# Mutations in a minibinder against a PTS EIIA domain

The target was a PTS EIIA type-1 domain-containing protein from Lactobacillales, possibly one domain of a longer chain. Its binding site spanned helices, strands and loops, mixing hydrophobic side chains with polar and charged ones.

Target sequence: MFNFLKKHKVNWQPKTFLAPTDGEVVTIDAVPDPVFSQKAMGDGFGIKPAQDKIYSPVSGTVTMIADTLHGIGLRTDDGEDILVHMGIDTVELKGEPFKVHVSTGDKITAGQELATMNRQLVQEKGKDTTIIIVVTNSLDTGQHVTLDQTGHVAVNDVVAHLTN

Starting 76-residue minibinder: SRLYRLNEVVTPEEAVEIMEERGYKAEIIEEIDPGLPEPGRILYKYKVSKNGKEIEQYAFDRLTYGDVLEIAEKVD

Predicted starting complex, target first:
């Protein structure tokens, strides 16, 4: 019997979302930003983070990193465009709270570390730390995001899935 | 007025006209370029009312006719 273990394997399923951090999952309509809560950026959910590290909720490819580092775009193999938006109005912080650990064009796996958000600094600057996950092309695909749970979750818990 | 397919992309001005033809009051009260999901996409704020109910709805450019109907129906 081999004694090695693959300790970083995450069994992500297409059309599902893993929790991107430890925290509290909320419905998109409870996010305190009307652009997101009205689904103008697409359907999705929010998570109030309990730690600074942010992990990918899906497998795919990095398509965009905002100049101010507060947003990371991902594309799944099925063609869903996912925005990981870190905090609310955090564009105004000009990248100071964020370290992004990936580059545009990178292949990524669900559960892979994407970024670190300094929550203390975000809060000191008067901004909400809620992380927002949206499918930015959901109106084009006809897909909706259905939460599998709300409330307290740990990184890599399955928290949502896509429905038609 | 003309006929639209549900998946036909309409301009913001056409979106207002479509809602007005269906008996809503509608106007664009704000437009901005937030830089996300990509630069150059303009975010519009619509004010829509009917029968004493009113909403304010954000939406990007490139709405379809079906999207416009869904926005208006939120006032109902």
């Amino acid at each position: 019997m081999f004694n090695f273990l693959k300790k970083h394997k995450v069994n992500w399923q297409p059309k599902t979302f893993l929790a991107p951090t430890d925290g509290e999952v909320v419905t998109i309509d409870a996010v305190p930003d009307p652009v997101f809560s009205q689904k103008a950026m697409g359907d999705g959910f929010g998570i109030k983070p309990a730690q600074d590290k942010i992990y990918s909720p899906v497998s795919g490819t990095v398509t965009m990193i905002a100049d101010t580092l507060h947003g990371i775009g991902l594309r799944t193999d099925d063609g869903e465009d996912i925005l990981v938006h870190m905090g609310i109005d955090t564009v105004e912080l000009k990248g100071e709270p964020f370290k992004v650990h990936v580059s545009t064009g990178d292949k990524i796996t669900a559960g892979q570390e994407l970024a670190t958000m300094n929550r203390q600094l975000v809060q000191e600057k008067g901004k909400d730390t809620t992380i927002i996950i949206v499918v930015t092309n959901s109106l084009d695909t006809g897909q909706h995001v259905t939460l599998d749970q709300t409330g307290h979750v740990a990184v890599n818990d399955v928290v949502a899935h896509l429905t038609n | 007025s003309r006929l639209y397919r549900l998946n036909e992309v309409v301009t913001p001005e056409e979106a207002v006209e479509i809602m007005e033809e269906r008996g809503y009051k509608a106007e664009i009260i704000e437009e901005i370029d937030p830089g996300l999901p990509e630069p150059g996409r303009i975010l519009y704020k619509y004010k829509v009312s009917k029968n004493g109910k009113e909403i304010e709805q954000y939406a990007f450019d490139r709405l379809t006719y079906g999207d416009v109907l869904e926005i208006a129906e939120k006032v109902d």

Initially, a binder loop carrying Leu36 and Pro37 lay against target Met41, Met64, His70 and Thr136, while the binder's second and third strands covered target Pro34, Val35, Gln38, Ala40 and Met41.

All structures and changes in binding were computed predictions, not measurements. Each variant was made from, and compared with, the parent sequence, meaning the best design up to that point.

## Leu43 to Ile

Changing Leu43 to Ile was expected to enhance affinity greatly, and the mutation was kept. In the binder's second strand, leucine had rested on target Val35, whereas isoleucine met target Ala40 and Met41. The whole binder shifted, bringing its Pro34 onto target Met41 and moving its Leu36 from target Met64 and His70 to Met41 and Thr136. Isoleucine branches next to the backbone and suits strands, which may have helped seat the binder on this hydrophobic patch.

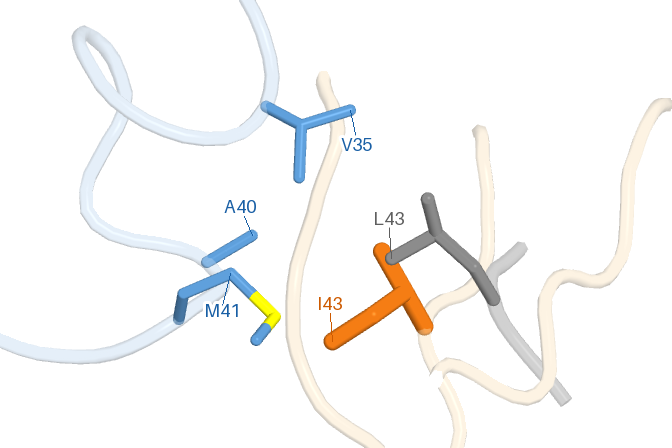
Leu43 to Ile, with the old side chain gray, the new one orange, and target Val35, Ala40 and Met41 blue. Dashes in these pictures mark polar contacts in a single prediction; the description keeps to bonds found in a majority of the models.

## Pro37 to Leu

With Pro37 changed to Leu, predicted affinity was far lower, so the parent sequence stood. This loop proline had touched target Met64 in the shifted pose, but the variant could not be placed reliably. Proline restricts the backbone, and this version of the loop may have depended on that stiffness.

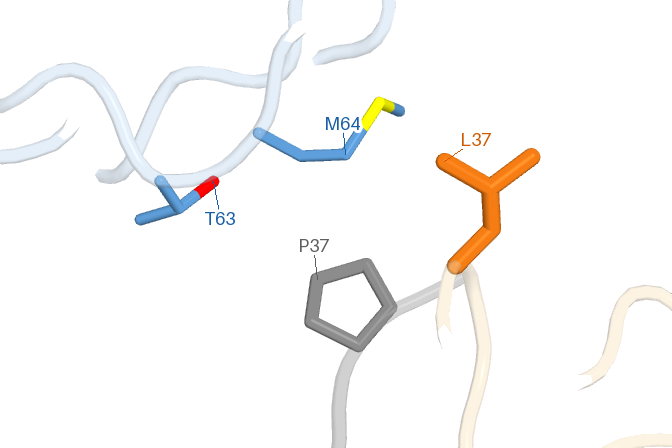
Pro37 to Leu, near target Thr63 and Met64.

## Leu36 to Gln

The Leu36 to Gln variant was predicted to bind much more weakly and was dropped. Leucine had covered target Met41 and Thr136; glutamine instead lay against target Ala66 and Asp67, hydrogen bonding to the latter's backbone. Binder Pro37 and Glu38 reached target Leu83 and Thr136, respectively, but apparently did not make up for the lost hydrophobic cover.

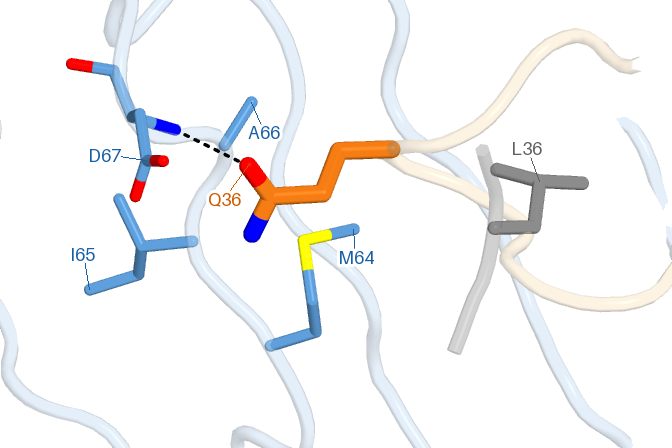
Leu36 to Gln, beside target Met64, Ile65, Ala66 and Asp67.

## Phe60 to Ser

Mutating Phe60 to Ser left predicted affinity about the same, and the parent sequence was retained. This third-strand phenylalanine had leaned on target Leu139, while serine only grazed target Ala40 and Leu139. The ring seemed to contribute little despite its size.

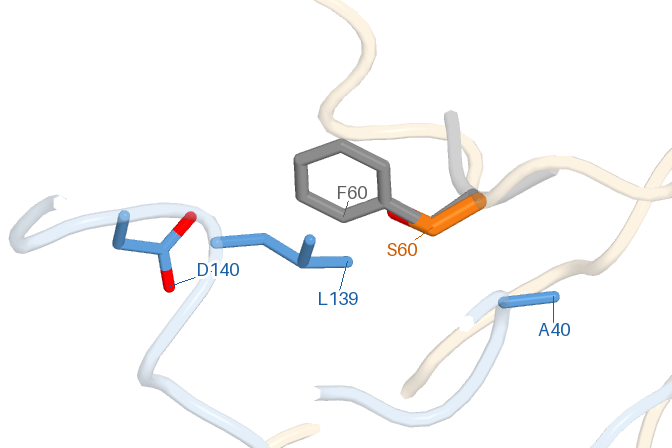
Phe60 to Ser, with target Ala40, Leu139 and Asp140.

## Arg41 to Tyr and Gln57 to Ser

Together, Arg41 to Tyr and Gln57 to Ser were expected to reduce affinity sharply, and neither was kept. From its loop, binder Arg41 had touched target Met41, hydrogen bonded to the backbone of target Thr136 and formed a salt bridge with target Asp140. Binder Gln57, in the third strand, had lain against target Gln38. No dependable pose emerged for the variant. Losing the positive charge was a plausible cause, but the two mutations could not be separated.

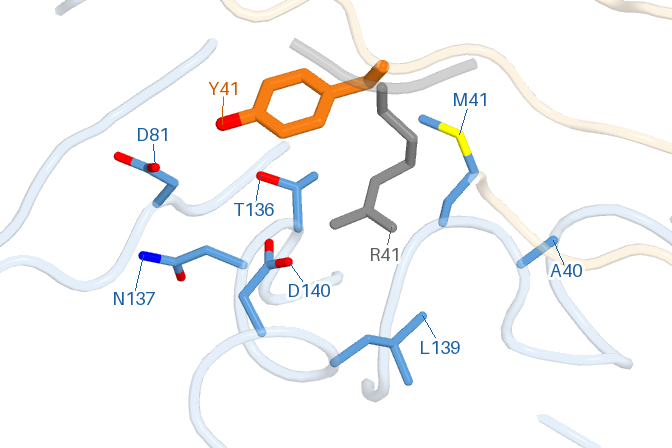
Arg41 to Tyr, among target residues including Met41, Thr136 and Asp140.

## Glu38 to Met and Phe60 to Ser

The variant combining Glu38 to Met with Phe60 to Ser was predicted to bind more tightly and became the parent sequence. The loop glutamate had only skimmed target Arg75 and Asp81, whereas methionine settled on target Met41 and Thr136, which binder Leu36 vacated. Binder Pro37 gained target Met41 and Leu83, and binder Arg41 lost its hydrogen bond to the target backbone.

Ser60 again gave up packing on target Leu139 for marginal contact. Because that mutation had been neutral alone, Met38 was the likelier source of the gain, its flexible, nonpolar side chain suiting the target's methionine.

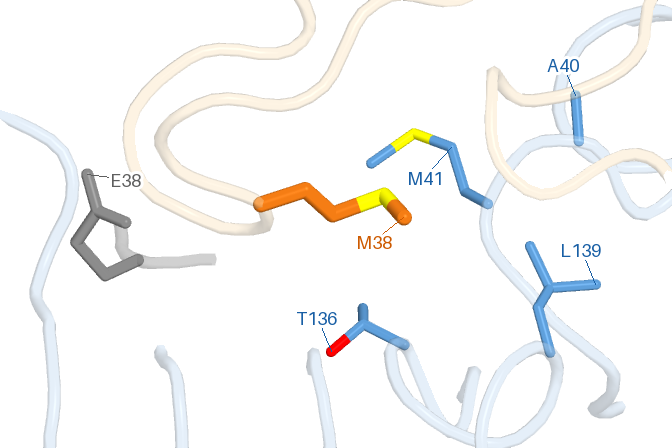
Glu38 to Met, with target Ala40, Met41, Thr136 and Leu139.

## Arg41 to Met and Tyr58 to Phe

Predicted affinity was much lower for Arg41 to Met with Tyr58 to Phe, and both were discarded. Arg41 had paired with target Asp140. Tyr58, in the third strand, had covered target Pro34 and Val35 while its backbone hydrogen bonded to target Gln38. The variant's placement was uncertain. Phenylalanine preserves the ring but methionine cannot form a salt bridge, so suspicion fell on the lost charge, although the missing hydroxyl could also have mattered.

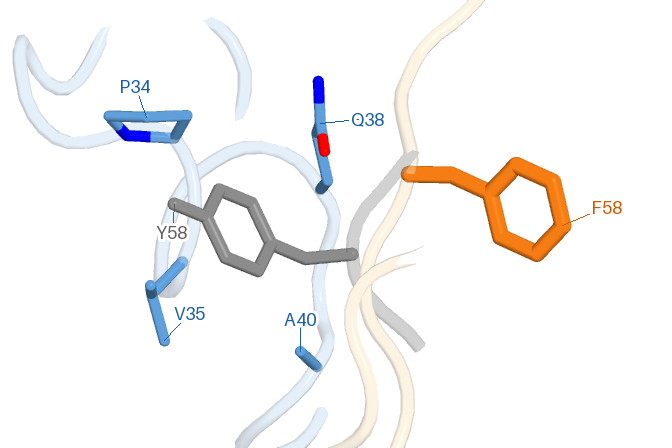
Tyr58 to Phe, near target Pro34, Val35, Gln38 and Ala40.

## Leu36 to Gln in the Met38 background

This time, Leu36 to Gln made little difference to predicted affinity, and it was not adopted. Leucine now touched only target Met64. Glutamine preserved that contact, added target Ala66 and hydrogen bonded to the backbone of target Asp67. With binder Met38 covering target Met41 and Thr136, position 36 probably no longer needed to be hydrophobic.

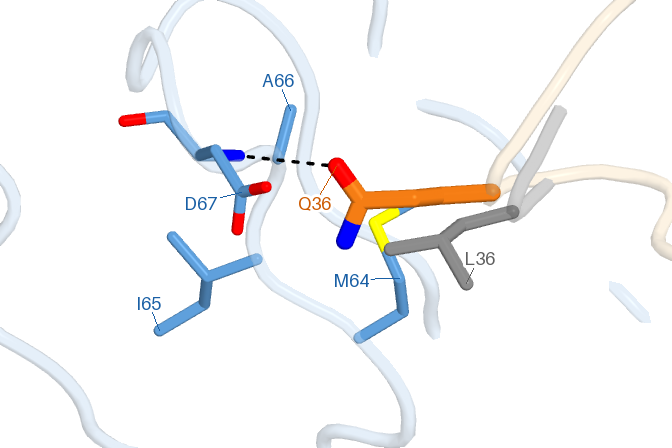
Leu36 to Gln, alongside target Met64, Ile65, Ala66 and Asp67.

## Pro37 to Leu in the Met38 background

In this parent sequence, Pro37 to Leu was expected to enhance affinity, and it was carried forward. Proline had contacted target Met41, Met64 and Leu83, while leucine kept only Leu83, so the contacts alone did not explain the gain. Perhaps Met38 now anchored the loop, making proline's stiffness dispensable and letting a larger side chain fit against the target's strand. The same mutation thus had opposite predicted effects in two backgrounds.

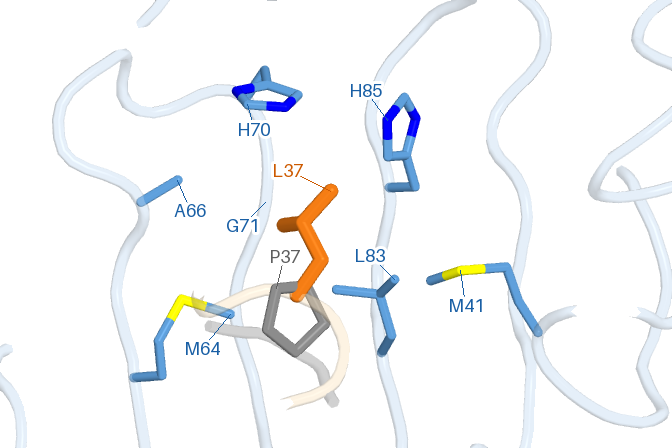
Pro37 to Leu, among target residues including Met41, Met64 and Leu83.

## Tyr58 to Ser and Ser60 to Thr

With Tyr58 changed to Ser and Ser60 to Thr, the design was predicted to bind far more weakly and was set aside. Ser58 retained target Val35 and the backbone hydrogen bond to target Gln38, even adding another bond to that glutamine, but lost target Pro34. Thr60 packed against target Ala40 and Leu139, binder Leu37 reached target Met64, and the backbone of binder Glu56 bonded to target Gln38. These additions probably could not replace a broad ring on a nonpolar surface, though a penalty from threonine was not excluded.

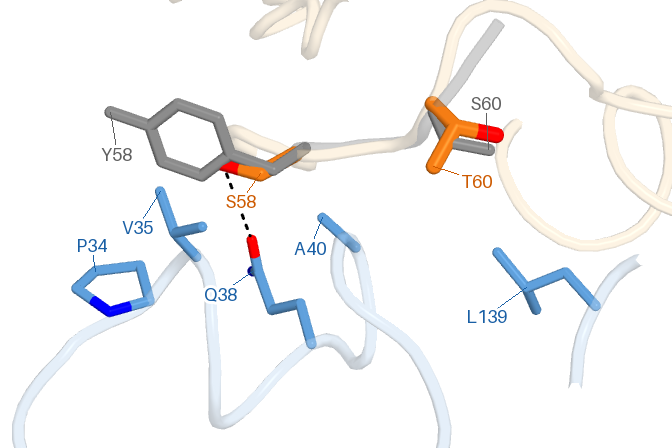
Tyr58 to Ser and Ser60 to Thr, with target Pro34, Val35, Gln38, Ala40 and Leu139.

## Arg41 to Pro

Arg41 to Pro was expected to reduce affinity severely and was rejected. Proline touched target Met41 but gave up the salt bridge to target Asp140. Binder Pro34, Leu36 and Leu37 all lost their contacts, although binder Pro39 found target Met64. This single mutation showed that the position mattered, probably through both charge and loop shape.

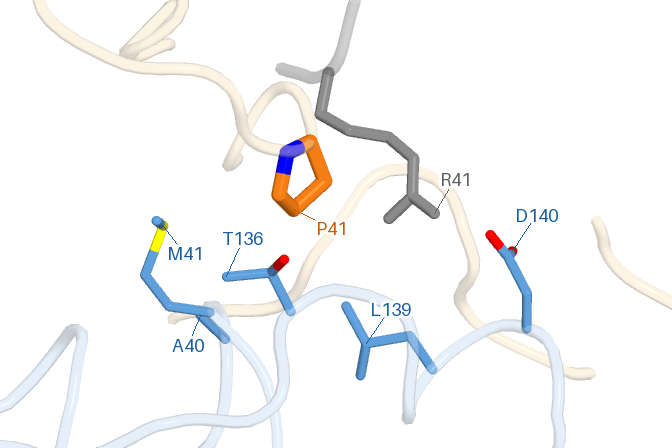
Arg41 to Pro, near target residues including Met41, Leu139 and Asp140.

## Leu36 to Phe and Arg41 to Lys

The variant carrying Leu36 to Phe and Arg41 to Lys was predicted to bind about as tightly as the parent sequence, which stayed in place. Phenylalanine met target Met64 as leucine had. Lysine maintained the salt bridge with target Asp140 and also touched target Leu139, suggesting that either positive side chain could serve.

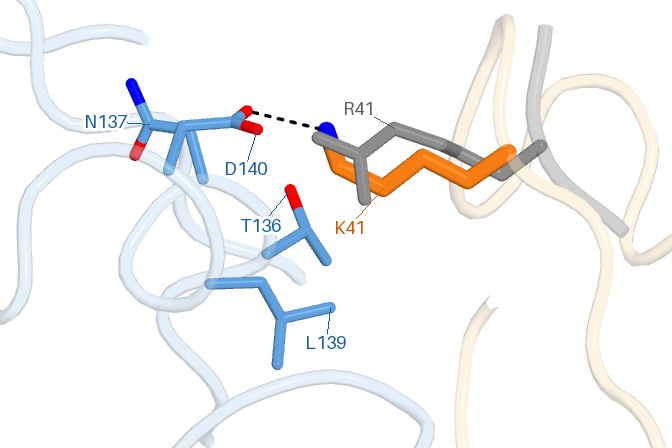
Arg41 to Lys, beside target Thr136, Asn137, Leu139 and Asp140.

## Arg41 to Lys and Tyr58 to Gly

Pairing Arg41 to Lys with Tyr58 to Gly gave far lower predicted affinity, and the pair was dropped. Without a trustworthy pose, the fate of the salt bridge to target Asp140 was unknown. Since lysine had just been tolerated, glycine was the likelier cause: it removed the side chain covering target Pro34 and Val35 and may have loosened the strand bonded to target Gln38.

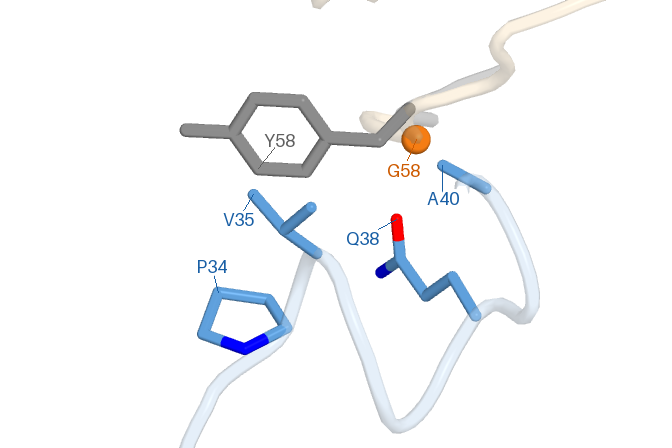
Tyr58 to Gly, with target Pro34, Val35, Gln38 and Ala40.

## Tyr4 to Arg and Arg41 to Lys

Predicted affinity was essentially unchanged by Tyr4 to Arg with Arg41 to Lys, and neither was retained. Position 4, in a binder loop, made no consistent target contact with either side chain. Lysine again took over arginine's pairing with target Asp140, supporting the importance of charge.

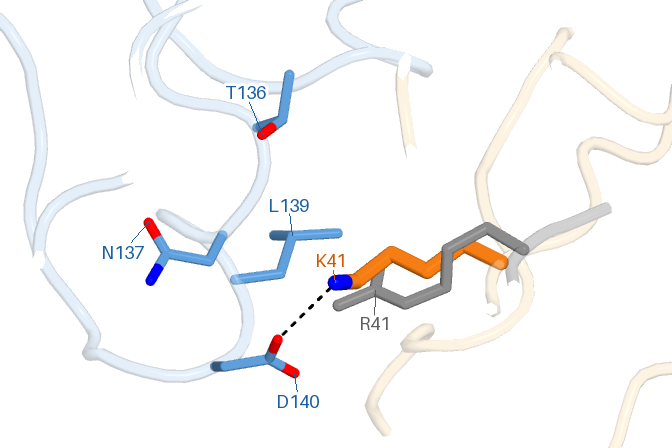
Arg41 to Lys, near target Thr136, Asn137, Leu139 and Asp140.

## Met19 to Leu

Met19 to Leu was expected to leave affinity much as it was, and the parent sequence stood. Neither side chain engaged the target steadily from the binder's first helix, consistent with a conservative exchange outside the interface.

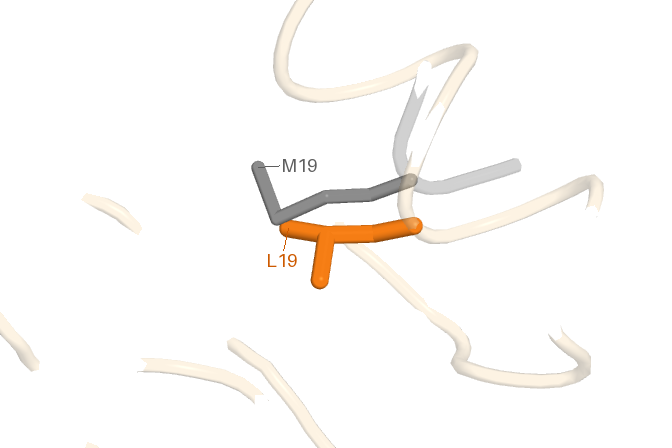
Met19 to Leu, with no target residue close enough to be drawn.

## Met38 to Leu and Tyr58 to Val

The variant with Met38 to Leu and Tyr58 to Val was predicted to bind more weakly and was not kept. Leu38 preserved contact with target Met41 and Thr136 and added target Leu139, which binder Arg41 and Ser60 also met. Val58 retained target Pro34 and Val35 and the backbone bond to target Gln38. The contacts therefore did not explain the decline. Valine may have covered less surface than tyrosine, or leucine may have fitted less well than methionine.

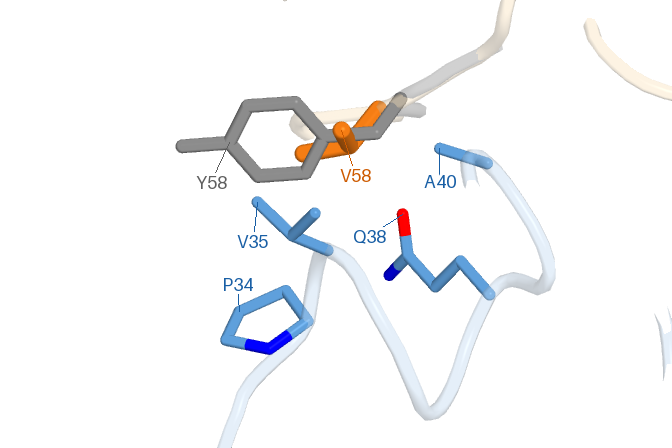
Tyr58 to Val, beside target Pro34, Val35, Gln38 and Ala40.

## The resulting design

The best design combined Leu43 to Ile, Glu38 to Met, Phe60 to Ser and Pro37 to Leu. Its predicted affinity was far higher than that of the starting design, and its interface was modelled with confidence.

Final sequence: SRLYRLNEVVTPEEAVEIMEERGYKAEIIEEIDPGLLMPGRIIYKYKVSKNGKEIEQYASDRLTYGDVLEIAEKVD

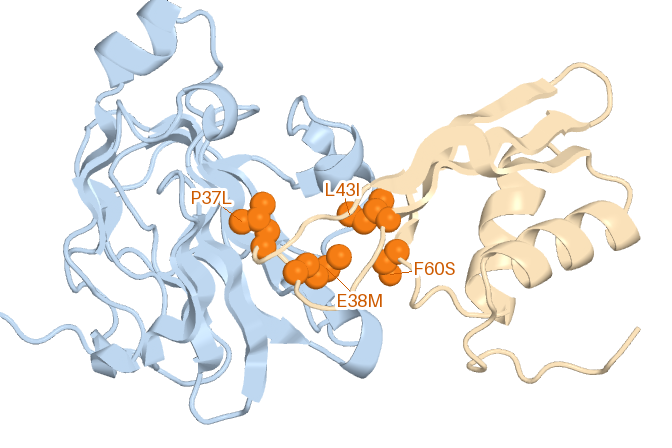
The whole final complex, with the target pale blue, the binder pale orange and side chains that differ from the start as orange spheres.

## What this target wants from a binder

The predictions favored hydrophobic cover centered on target Met41. Binder Ile43 met target Ala40 and Met41, binder Met38 spanned target Met41 and Thr136, and binder Leu37 reached target Leu83, helping only in the background containing Met38 and Ser60. In that background, binder position 36 tolerated polar or aromatic replacements, and position 60 needed no large ring.

They also favored a positive side chain, arginine or lysine, at binder position 41 opposite target Asp140. Binder Arg62 formed a salt bridge there too, but was never varied. Tyrosine was preferred at binder position 58, over target Pro34 and Val35 with its backbone bonded to target Gln38, although every replacement came with a second mutation.

The changes to avoid, by these predictions, were removing the charge or introducing proline at binder position 41, shrinking Tyr58, and making the loop polar where it covered target Met41.